# An antibody Fv against a ParE-like toxin

The binder covers a broad face of a ParE-like toxin from Hyphomicrobiales, the toxin of a type II ParDE toxin–antitoxin system. This surface runs from a hydrophobic patch between a helix and a strand, across a glutamate-bearing loop, to the C-terminal tail.

Target: MEIVYLPSAVADLQWMRLYYSRVFPQGARRARQHLLATERLLADNPYAGEATGIADVREFPIRRTPFSIIYRVRSRRLEILRVWDQRGDPHKLGF

Starting Fv, heavy and light chains: VH: EVQLVESGGGLVQPGGSLRLSCAASGFFFNYYDMSWVRQAPGKGPEWVANIKADGDETHYVDSVKGRFTISRDNAKNSLYLQMNSLRAEDTAVYYCARITRLFSIFGYWGQGTLVTVSS VL: DIQMTQSPSSLSASVGDRVTVTCRASEFINYYLNWYQQKPGKAPKVLIYAASRLYSGVPSRFSGSGSGTDFTLTISSLQPEDFATYYCQQAKSLPYTFGQGTKLEIK

Computed backbone of the complex, before any changes:
């Protein structure tokens, strides 16, 4: 299944990159590896994430990070809506 | 489908020990934080312990600190609770549960295993 | 620790009734409140999360409202399968705590 990052998720990735460059630079390479592994896993297993109660929206954790992929499944692609820092306020996700 | 199956409950004397196990299947176990939640007869649920997906961070309710140890084996898709120095007030059904990072929802629970601490 | 107090402890109602259950937190928990249903011999299952959001697969007759310290679960038209015990759980901070429950009985 094709992975597509929506504009909101691109902004979240920029924040994640800043976090690792400023706060946790030693973990940056491993975090990138875990993000890529998570993308592959979700592409092969679109329903692996926890249902959120919002239609088609699911959450799947990124290993060894405080971040989760917030995504939805479409017929031919998996749309990544957010890359969410679990230390943040979930109300700011817009759900 | 997500399945969580607890085992290891039973009757034990005060001061005794038990080890609970939870076999997980139907999901990527090493990606999810896990919990033990207990429920005494006629009472509401009580969160007991959490463990992060990597096993590198644990948290306990104060009443069990120093007596209970949560652990996991990601290669075996298994969650454990070592219970030492058991007391009568530890008598409960113990549930293995998967907790979400978003909104801290206990979304999946096992069937529970009964622990009875009695003379 | 954040104490969760539910009211009433029990109530009786008929199929088709509108039922309201309340939950009060001992301190401000914003919207970090989940509702669960439990039937005898079974584990709890989630109904509502984040105070007002319906969990996937839960019937639309269930709704949640409130924020801060005072929260309400409403069942708009009771069905036979809704007779159970209901629990609130604060999700703001460790230790996560549950209310003592509200038992909903037929008649």
């Amino acid at each position: 299944m094709e992975i597509v990052y929506l504009p909101s998720a691109v902004a979240d990735l920029q924040w994640m990159r800043l976090y690792y460059s400023r706060v946790f630079p030693q973990g940056a390479r491993r975090a990138r590896q875990h993000l890529l592994a998570t993308e592959r896993l979700l592409a092969d297993n679109p329903y692996a994430g926890e249902a959120t109660g919002i239609a088609d929206v699911r959450e799947f954790p990124i290993r060894r990070t405080p971040f989760s992929i917030i995504y939805r499944v479409r017929s031919r692609r998996l749309e990544i809506l957010r890359v969410w820092d679990q230390r943040g306020d979930p109300h700011k996700l817009g759900f | 489908e997500v399945q969580l199956v607890e085992s290891g409950g039973g009757l034990v004397q005060p001061g005794g020990s038990l080890r609970l196990s939870c076999a997980a299947s139907g999901f990527f176990f090493n990606y999810y934080d896990m919990s033990w939640v207990r429920q005494a007869p006629g009472k509401g649920p009580e969160w007991v312990a959490n463990i992060k997906a990597d096993g590198d961070e644990t948290h306990y309710v104060d009443s069990v600190k120093g007596r209970f140890t949560i652990s996991r084996d990601n290669a075996k898709n298994s969650l454990y609770l070592q219970m030492n120095s058991l007391r009568a007030e530890d008598t409960a059904v113990y549930y293995c549960a998967r907790i979400t990072r978003l909104f801290s929802i206990f979304g999946y629970w096992g069937q529970g295993t009964l622990v009875t601490v009695s003379s | 620790d954040i104490q969760m107090t539910q009211s009433p402890s029990s109530l009786s109602a008929s199929v088709g009734d509108r039922v309201t259950v309340t939950c009060r937190a001992s301190e401000f928990i914003n919207y970090y409140l989940n509702w669960y249903q439990q039937k005898p011999g079974k584990a709890p299952k989630v109904l509502i999360y984040a105070a007002s959001r319906l969990y996937s697969g839960v019937p639309s007759r269930f709704s949640g409202s409130g924020s801060g310290t005072d929260f309400t679960l409403t069942i708009s038209s009771l069905q036979p399968e809704d007779f159970a015990t209901y629990y609130c759980q604060q999700a703001k901070s460790l230790p996560y705590t549950f209310g003592q429950g509200t038992k909903l009985e037929i008649k």

All structures and binding outcomes here are computed predictions, not measurements. Numbering is sequential along each chain, and binder residues are marked heavy or light. Each mutant is built on and compared with the reference, the best design up to that point.

## The hydrophobic patch and its surroundings

Heavy Phe28→Ser with heavy Arg98→Gln likely makes a far looser binder. In the reference, heavy Phe28 lies against target Leu41, Asn45, Ala48 and Phe60, while heavy Arg98 forms a salt bridge with target Glu50. The mutant cannot be placed reliably on the toxin. Losing both an aromatic ring and a charge pair is a plausible cause, though their shares cannot be separated.

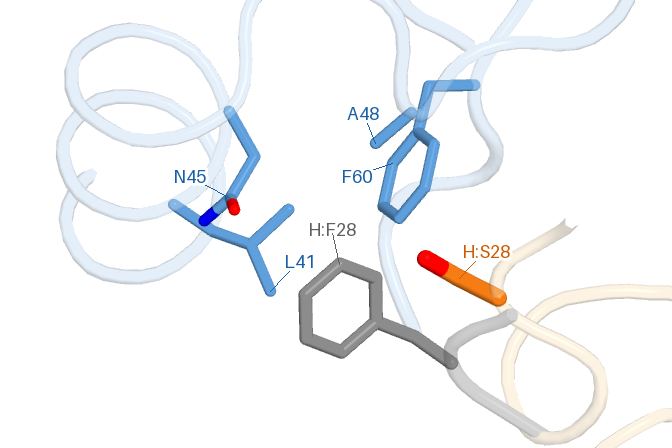
Heavy Phe28→Ser near target Leu41, Asn45, Ala48 and Phe60, with the old side chain gray, the new one orange and the target blue. Throughout, dashed lines are the polar contacts of just the one model drawn; some don't hold up in repeat predictions, and the text doesn't count them.

Heavy Tyr32→Leu with light Tyr32→Val leaves the modelled complex about as stable as before. The heavy tyrosine hydrogen-bonds to the backbone of target Ala48 and rests on target Phe60 and Pro61; leucine keeps only Pro61. The light valine gives up the tyrosine's contact with target Pro90. Apparently neither ring is essential.

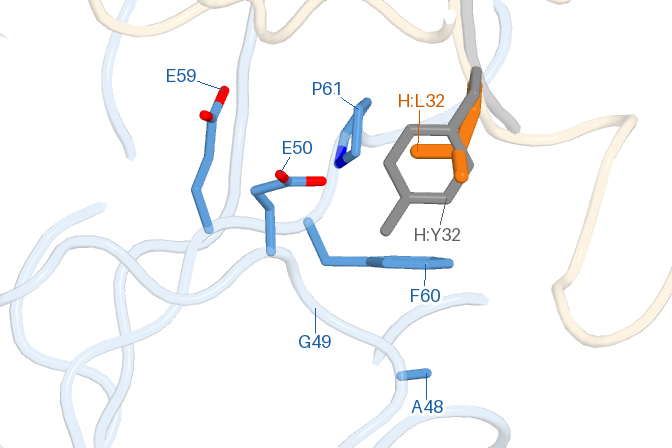
Heavy Tyr32→Leu beside target Ala48, Phe60 and Pro61.

Heavy Tyr31→Asn with heavy Tyr32→Ile is predicted to be detrimental. Heavy Tyr31 normally spans target Leu41, Phe60 and Arg63, and with both tyrosines gone the binder's position becomes uncertain. Since leucine was tolerated at heavy 32, I suspect the small, polar asparagine, although branched isoleucine may also fit poorly.

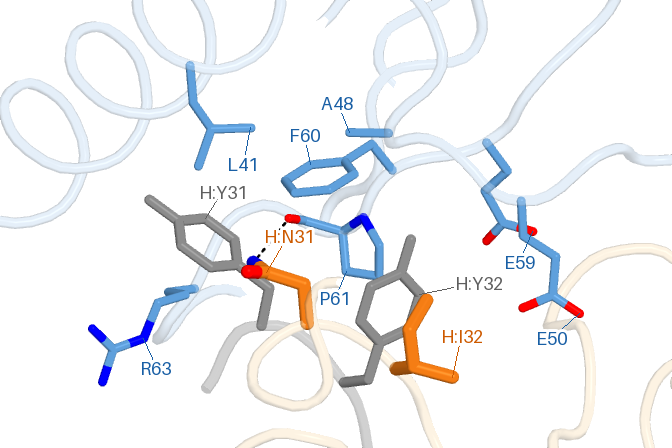
Heavy Tyr31→Asn and Tyr32→Ile near target Leu41, Phe60, Pro61 and Arg63.

## The Glu50 loop and the tail

Heavy Phe103→Tyr with light Tyr55→Arg makes the predicted hold much tighter. Light Tyr55 offers target Glu50 a hydrogen bond, whereas arginine forms a salt bridge and also bonds to the backbone of target Ala51. Heavy Tyr103 keeps the phenylalanine's contact with target Pro90 and adds hydrogen bonds to the backbone of target Pro90, His91 and Phe95. Either change could account for the gain, and this mutant becomes the reference.

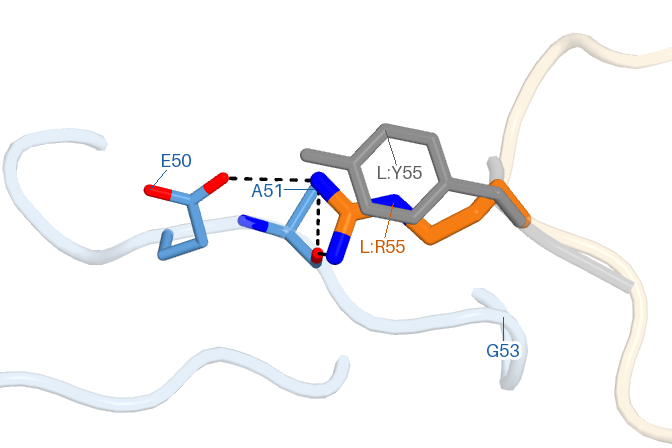
Light Tyr55→Arg beside target Glu50, Ala51 and Gly53.

Heavy Tyr32→Asp with light Tyr49→Arg reduces predicted engagement. The aspartate only grazes target Pro61, losing the tyrosine's contacts with target Ala48 and Phe60. Light Arg49, in the framework, stays against target Thr52 and bonds to its backbone, but light Arg53 loses its bond to target Phe95. A carboxylate beside a hydrophobic patch may be costly, though either change could be responsible.

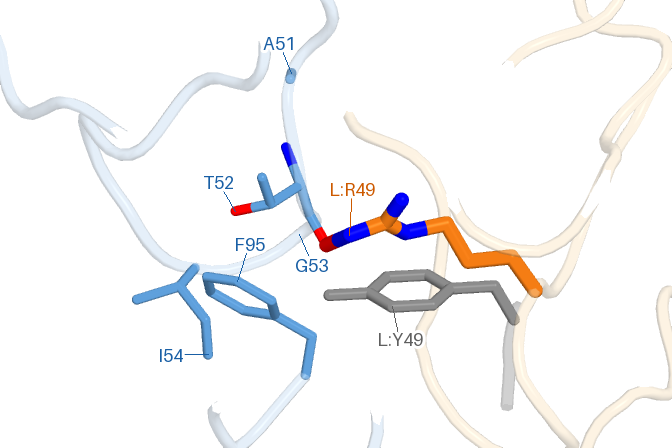
Light Tyr49→Arg near target Thr52, Ile54 and Phe95.

Light Arg55→Tyr with light Tyr96→Phe likely loosens binding. Neither residue at light 96 makes lasting contact with the toxin. The reversion at light 55 is therefore the likelier cause, since it trades the salt bridge to target Glu50 for a neutral hydrogen bond and gives up the bond to target Ala51.

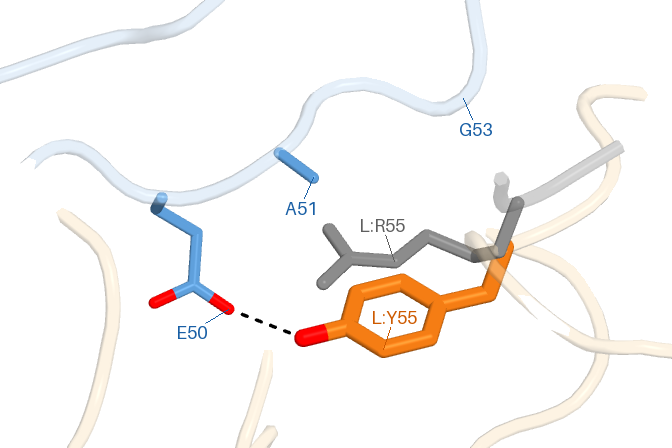
Light Arg55→Tyr beside target Glu50, Ala51 and Gly53.

Light Ser56→Arg leaves computed stability essentially unchanged. The serine skims target Ala51, Thr52 and Gly53, while the arginine comes close to target Arg58. It finds no acidic partner, and any repulsion seems mild. The reference keeps serine.

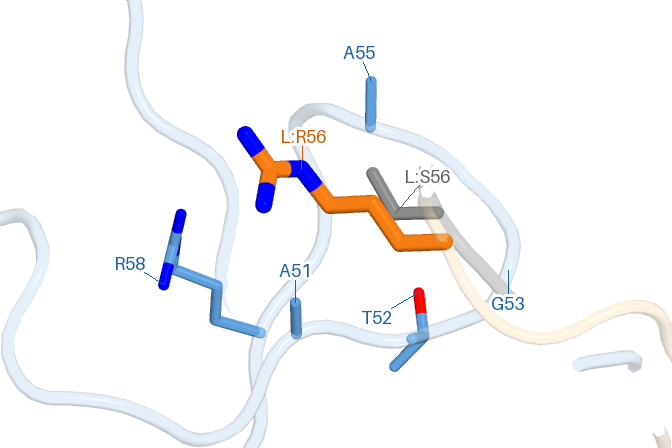
Light Ser56→Arg near target Ala51, Thr52, Gly53 and Arg58.

## Around Pro61

Heavy Arg101→Leu with heavy Leu102→Val is predicted to harm binding. Heavy Arg101 lies along target Pro61 and Gln86, hydrogen-bonding to target Ser68, Gln86 and the backbone of Thr65 and Phe67. Leucine retains the packing but cannot make those bonds. The shorter valine leaves target Trp84, Pro90 and Phe95 for Glu59. The binder shifts, and new salt bridges from heavy Asp54 and Asp56 to target Arg63 and Arg64 evidently do not compensate.

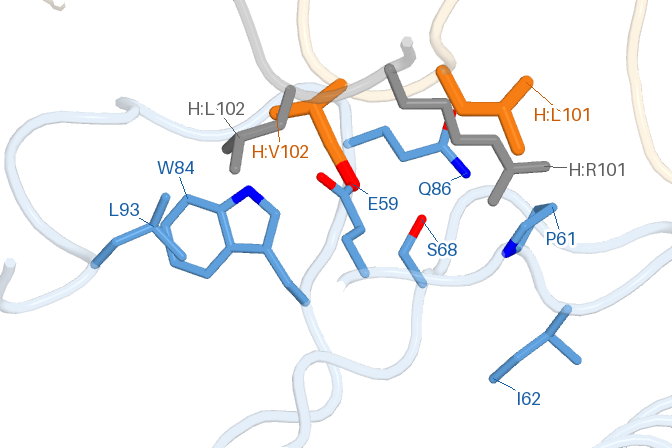
Heavy Arg101→Leu and Leu102→Val near target Glu59, Pro61, Trp84 and Gln86.

Heavy Tyr31→Phe alone leaves the modelled hold far looser. Both rings touch target Leu41, Phe60 and Arg63, so the contacts do not explain the loss. The hydroxyl appears to matter, although no hydrogen bond from it is seen.

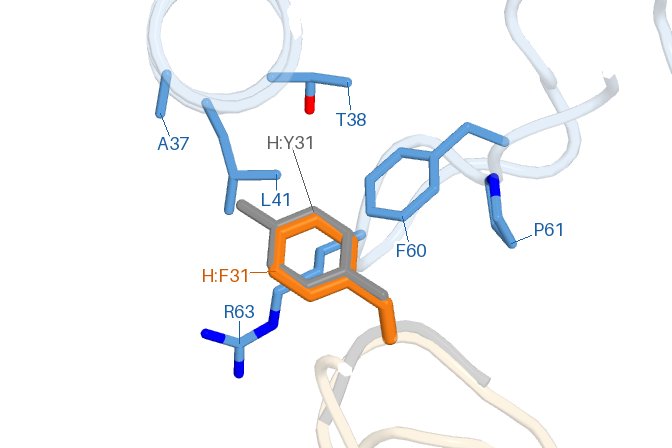
Heavy Tyr31→Phe beside target Leu41, Phe60 and Arg63.

## Across the light chain and CDR-H3

Light Tyr31→Arg with light Arg55→Tyr lowers predicted engagement. Light Arg31 stays against target His91 but loses the tyrosine's hydrogen bond to target Asp89, without forming a salt bridge in its place. Light Tyr55 again has only a hydrogen bond to target Glu50. That reversion may be enough to explain the result.

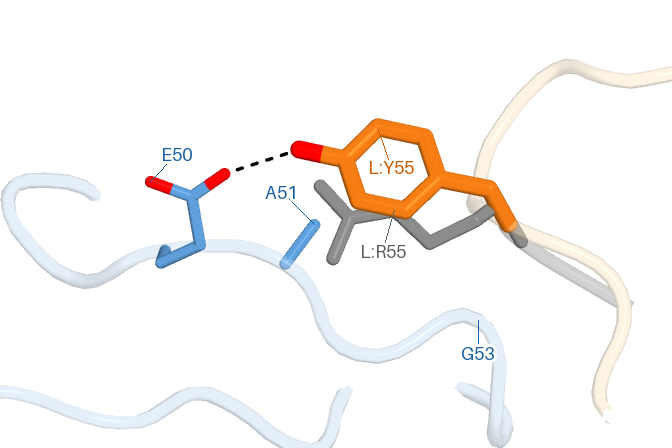
Light Arg55→Tyr with target Glu50, Ala51 and Gly53.

Heavy Arg101→Lys with heavy Tyr103→Phe likely gives a looser binder. Lysine keeps the charge and similar packing, but of the arginine's hydrogen bonds only that to target Thr65 survives. A single amine presumably cannot serve as many acceptors as a guanidinium group. Phenylalanine touches target Pro90 and Leu93 but loses the tyrosine's bonds to the tail, so the cost may be shared.

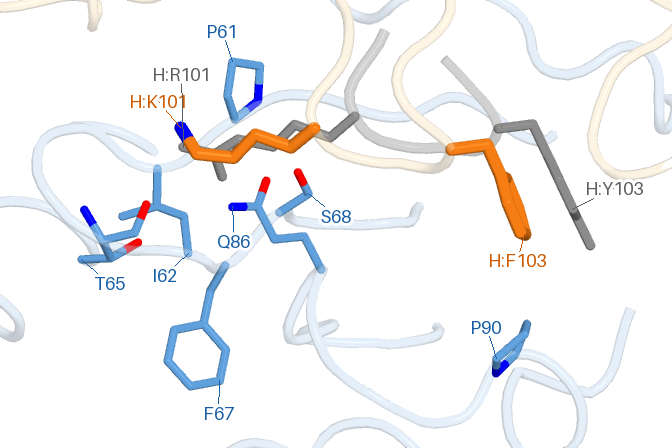
Heavy Arg101→Lys and Tyr103→Phe near target Thr65, Phe67, Ser68, Gln86 and Pro90.

Light Arg55→Phe strongly destabilizes the computed complex. The ring merely brushes target Glu50, Ala51 and Gly53, with neither salt bridge nor backbone bond. This single change isolates the position. Together with the tyrosine mutants, it suggests that this acidic site prefers a cation to a neutral hydrogen-bond donor, and either to a bare ring.

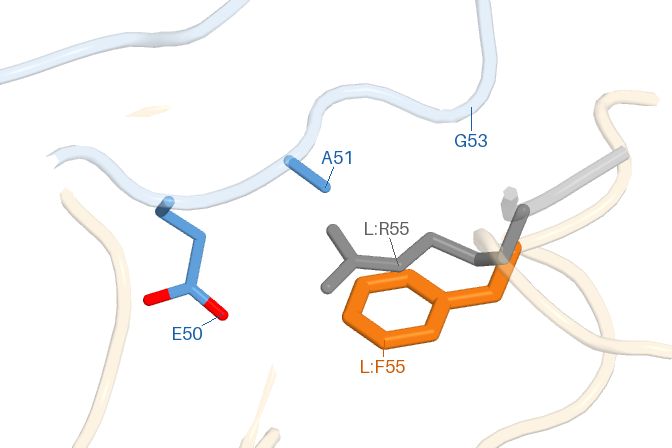
Light Arg55→Phe beside target Glu50, Ala51 and Gly53.

Heavy Ser104→Asn is predicted to be beneficial. Neither side chain has a steady partner on the toxin, so the effect is probably indirect, perhaps through the shape of CDR-H3. Heavy Thr100 gains a hydrogen bond to target Glu50 and heavy Tyr31 reaches target Pro61, while light Tyr31 and Tyr32 lose their bonds to target Asp89. This mutant becomes the reference.

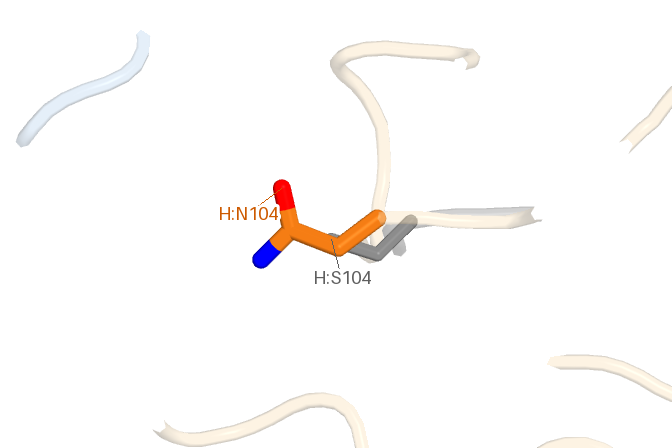
Heavy Ser104→Asn, with no target residue close enough to draw.

Heavy Tyr103→Gly with light Tyr32→Arg tightens the predicted hold. Glycine gives up the tyrosine's bonds to target His91 and Phe95 and scarcely reaches Pro90. Light 32 exchanges its packing against target Pro90 for a hydrogen bond to the backbone of target Arg87. Meanwhile, light Ala50 meets target Pro90 and bonds to His91, and the heavy Leu102 backbone bonds to target Glu59. Removing the bulky ring may let the neighbors settle closer, but neither change is tested alone. Both are carried into the new reference.

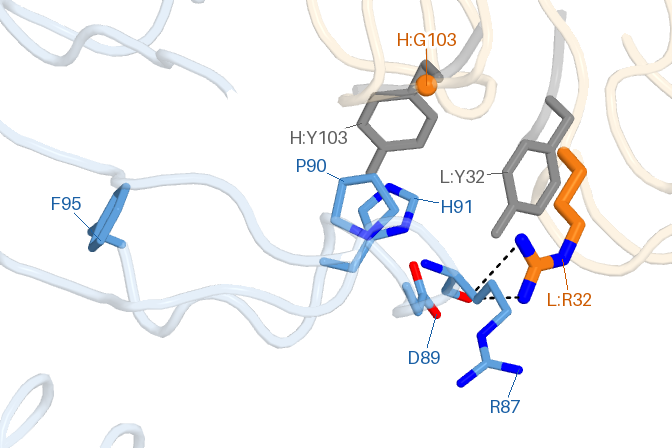
Heavy Tyr103→Gly and light Tyr32→Arg near target Arg87, Asp89, Pro90, His91 and Phe95.

## The rim

With light Leu54→Phe, predicted engagement is comparable to the reference. Both side chains sit at the fringe of target Thr52 and Gly53, so the ring seems to have little to work with. Light Arg53 gains contact with target Pro90, but the change is not kept.

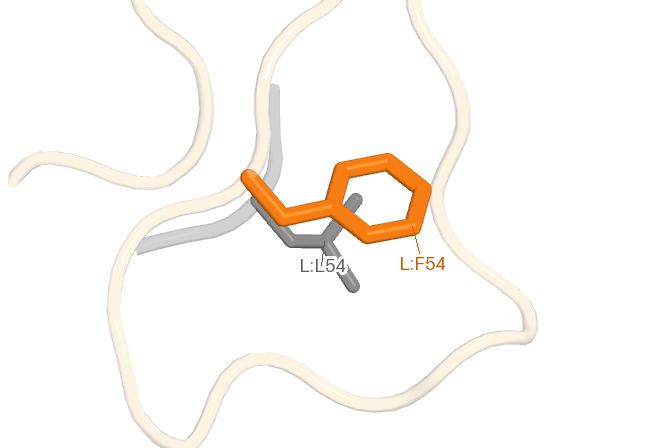
Light Leu54→Phe, with no target residue close enough to draw.

Heavy Asn30→Asp likely makes the binder neither tighter nor looser. The asparagine hardly meets target Arg63, whereas aspartate forms a salt bridge with it. At the rim, such a pair may only repay the cost of shedding water. The reference keeps asparagine.

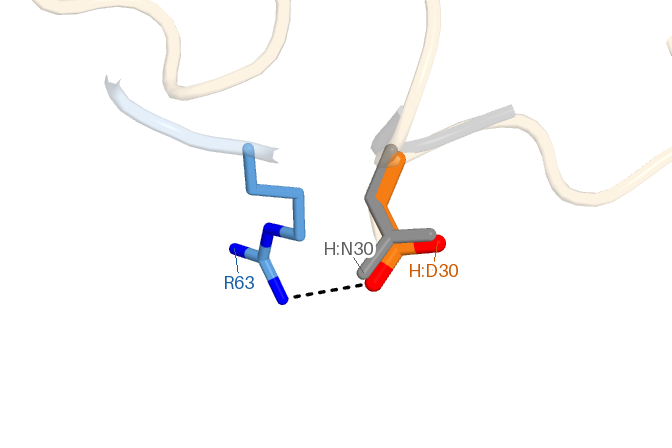
Heavy Asn30→Asp beside target Arg63.

## The whole interface

The best design differs from the start by heavy Phe103→Gly and Ser104→Asn, and light Tyr32→Arg and Tyr55→Arg. It is predicted to bind far better, and its interface is modelled with confidence.

Final Fv: VH: EVQLVESGGGLVQPGGSLRLSCAASGFFFNYYDMSWVRQAPGKGPEWVANIKADGDETHYVDSVKGRFTISRDNAKNSLYLQMNSLRAEDTAVYYCARITRLGNIFGYWGQGTLVTVSS VL: DIQMTQSPSSLSASVGDRVTVTCRASEFINYRLNWYQQKPGKAPKVLIYAASRLRSGVPSRFSGSGSGTDFTLTISSLQPEDFATYYCQQAKSLPYTFGQGTKLEIK

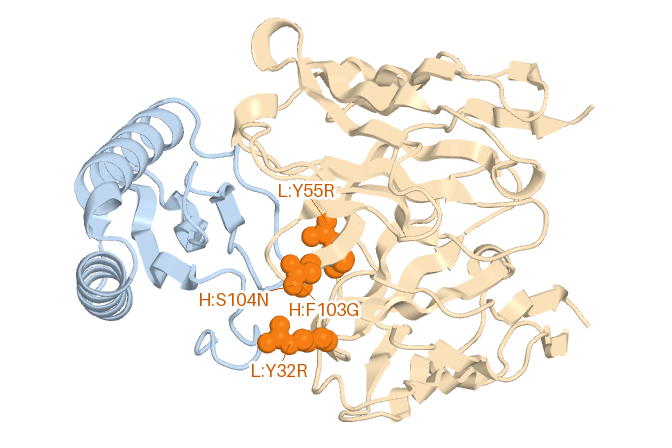
The final complex, with the target pale blue, the binder pale orange and the side chains that differ from the start as orange spheres.

The predictions favor positive charge at target Glu50, most clearly from light Arg55, with heavy Arg98 alongside. They favor aromatic cover over target Leu41 and Phe60, from heavy Phe28 and specifically a tyrosine at heavy 31. On evidence from paired changes, they also favor arginine at heavy 101 for the backbone of target Thr65 and Phe67, with leucine beside it at heavy 102. Heavy Asp54 pairs with target Arg63 and Arg64 in both the starting and final models, but was never varied.

At the tail, the favored combination is glycine at heavy 103 with arginine at light 32, supported by asparagine at heavy 104. The predictions argue against neutral rings at light 55, removing the heavy Tyr31 hydroxyl and, less certainly, small polar or acidic residues over the hydrophobic patch. Extra charge or bulk at the rim positions tried brings no predicted gain.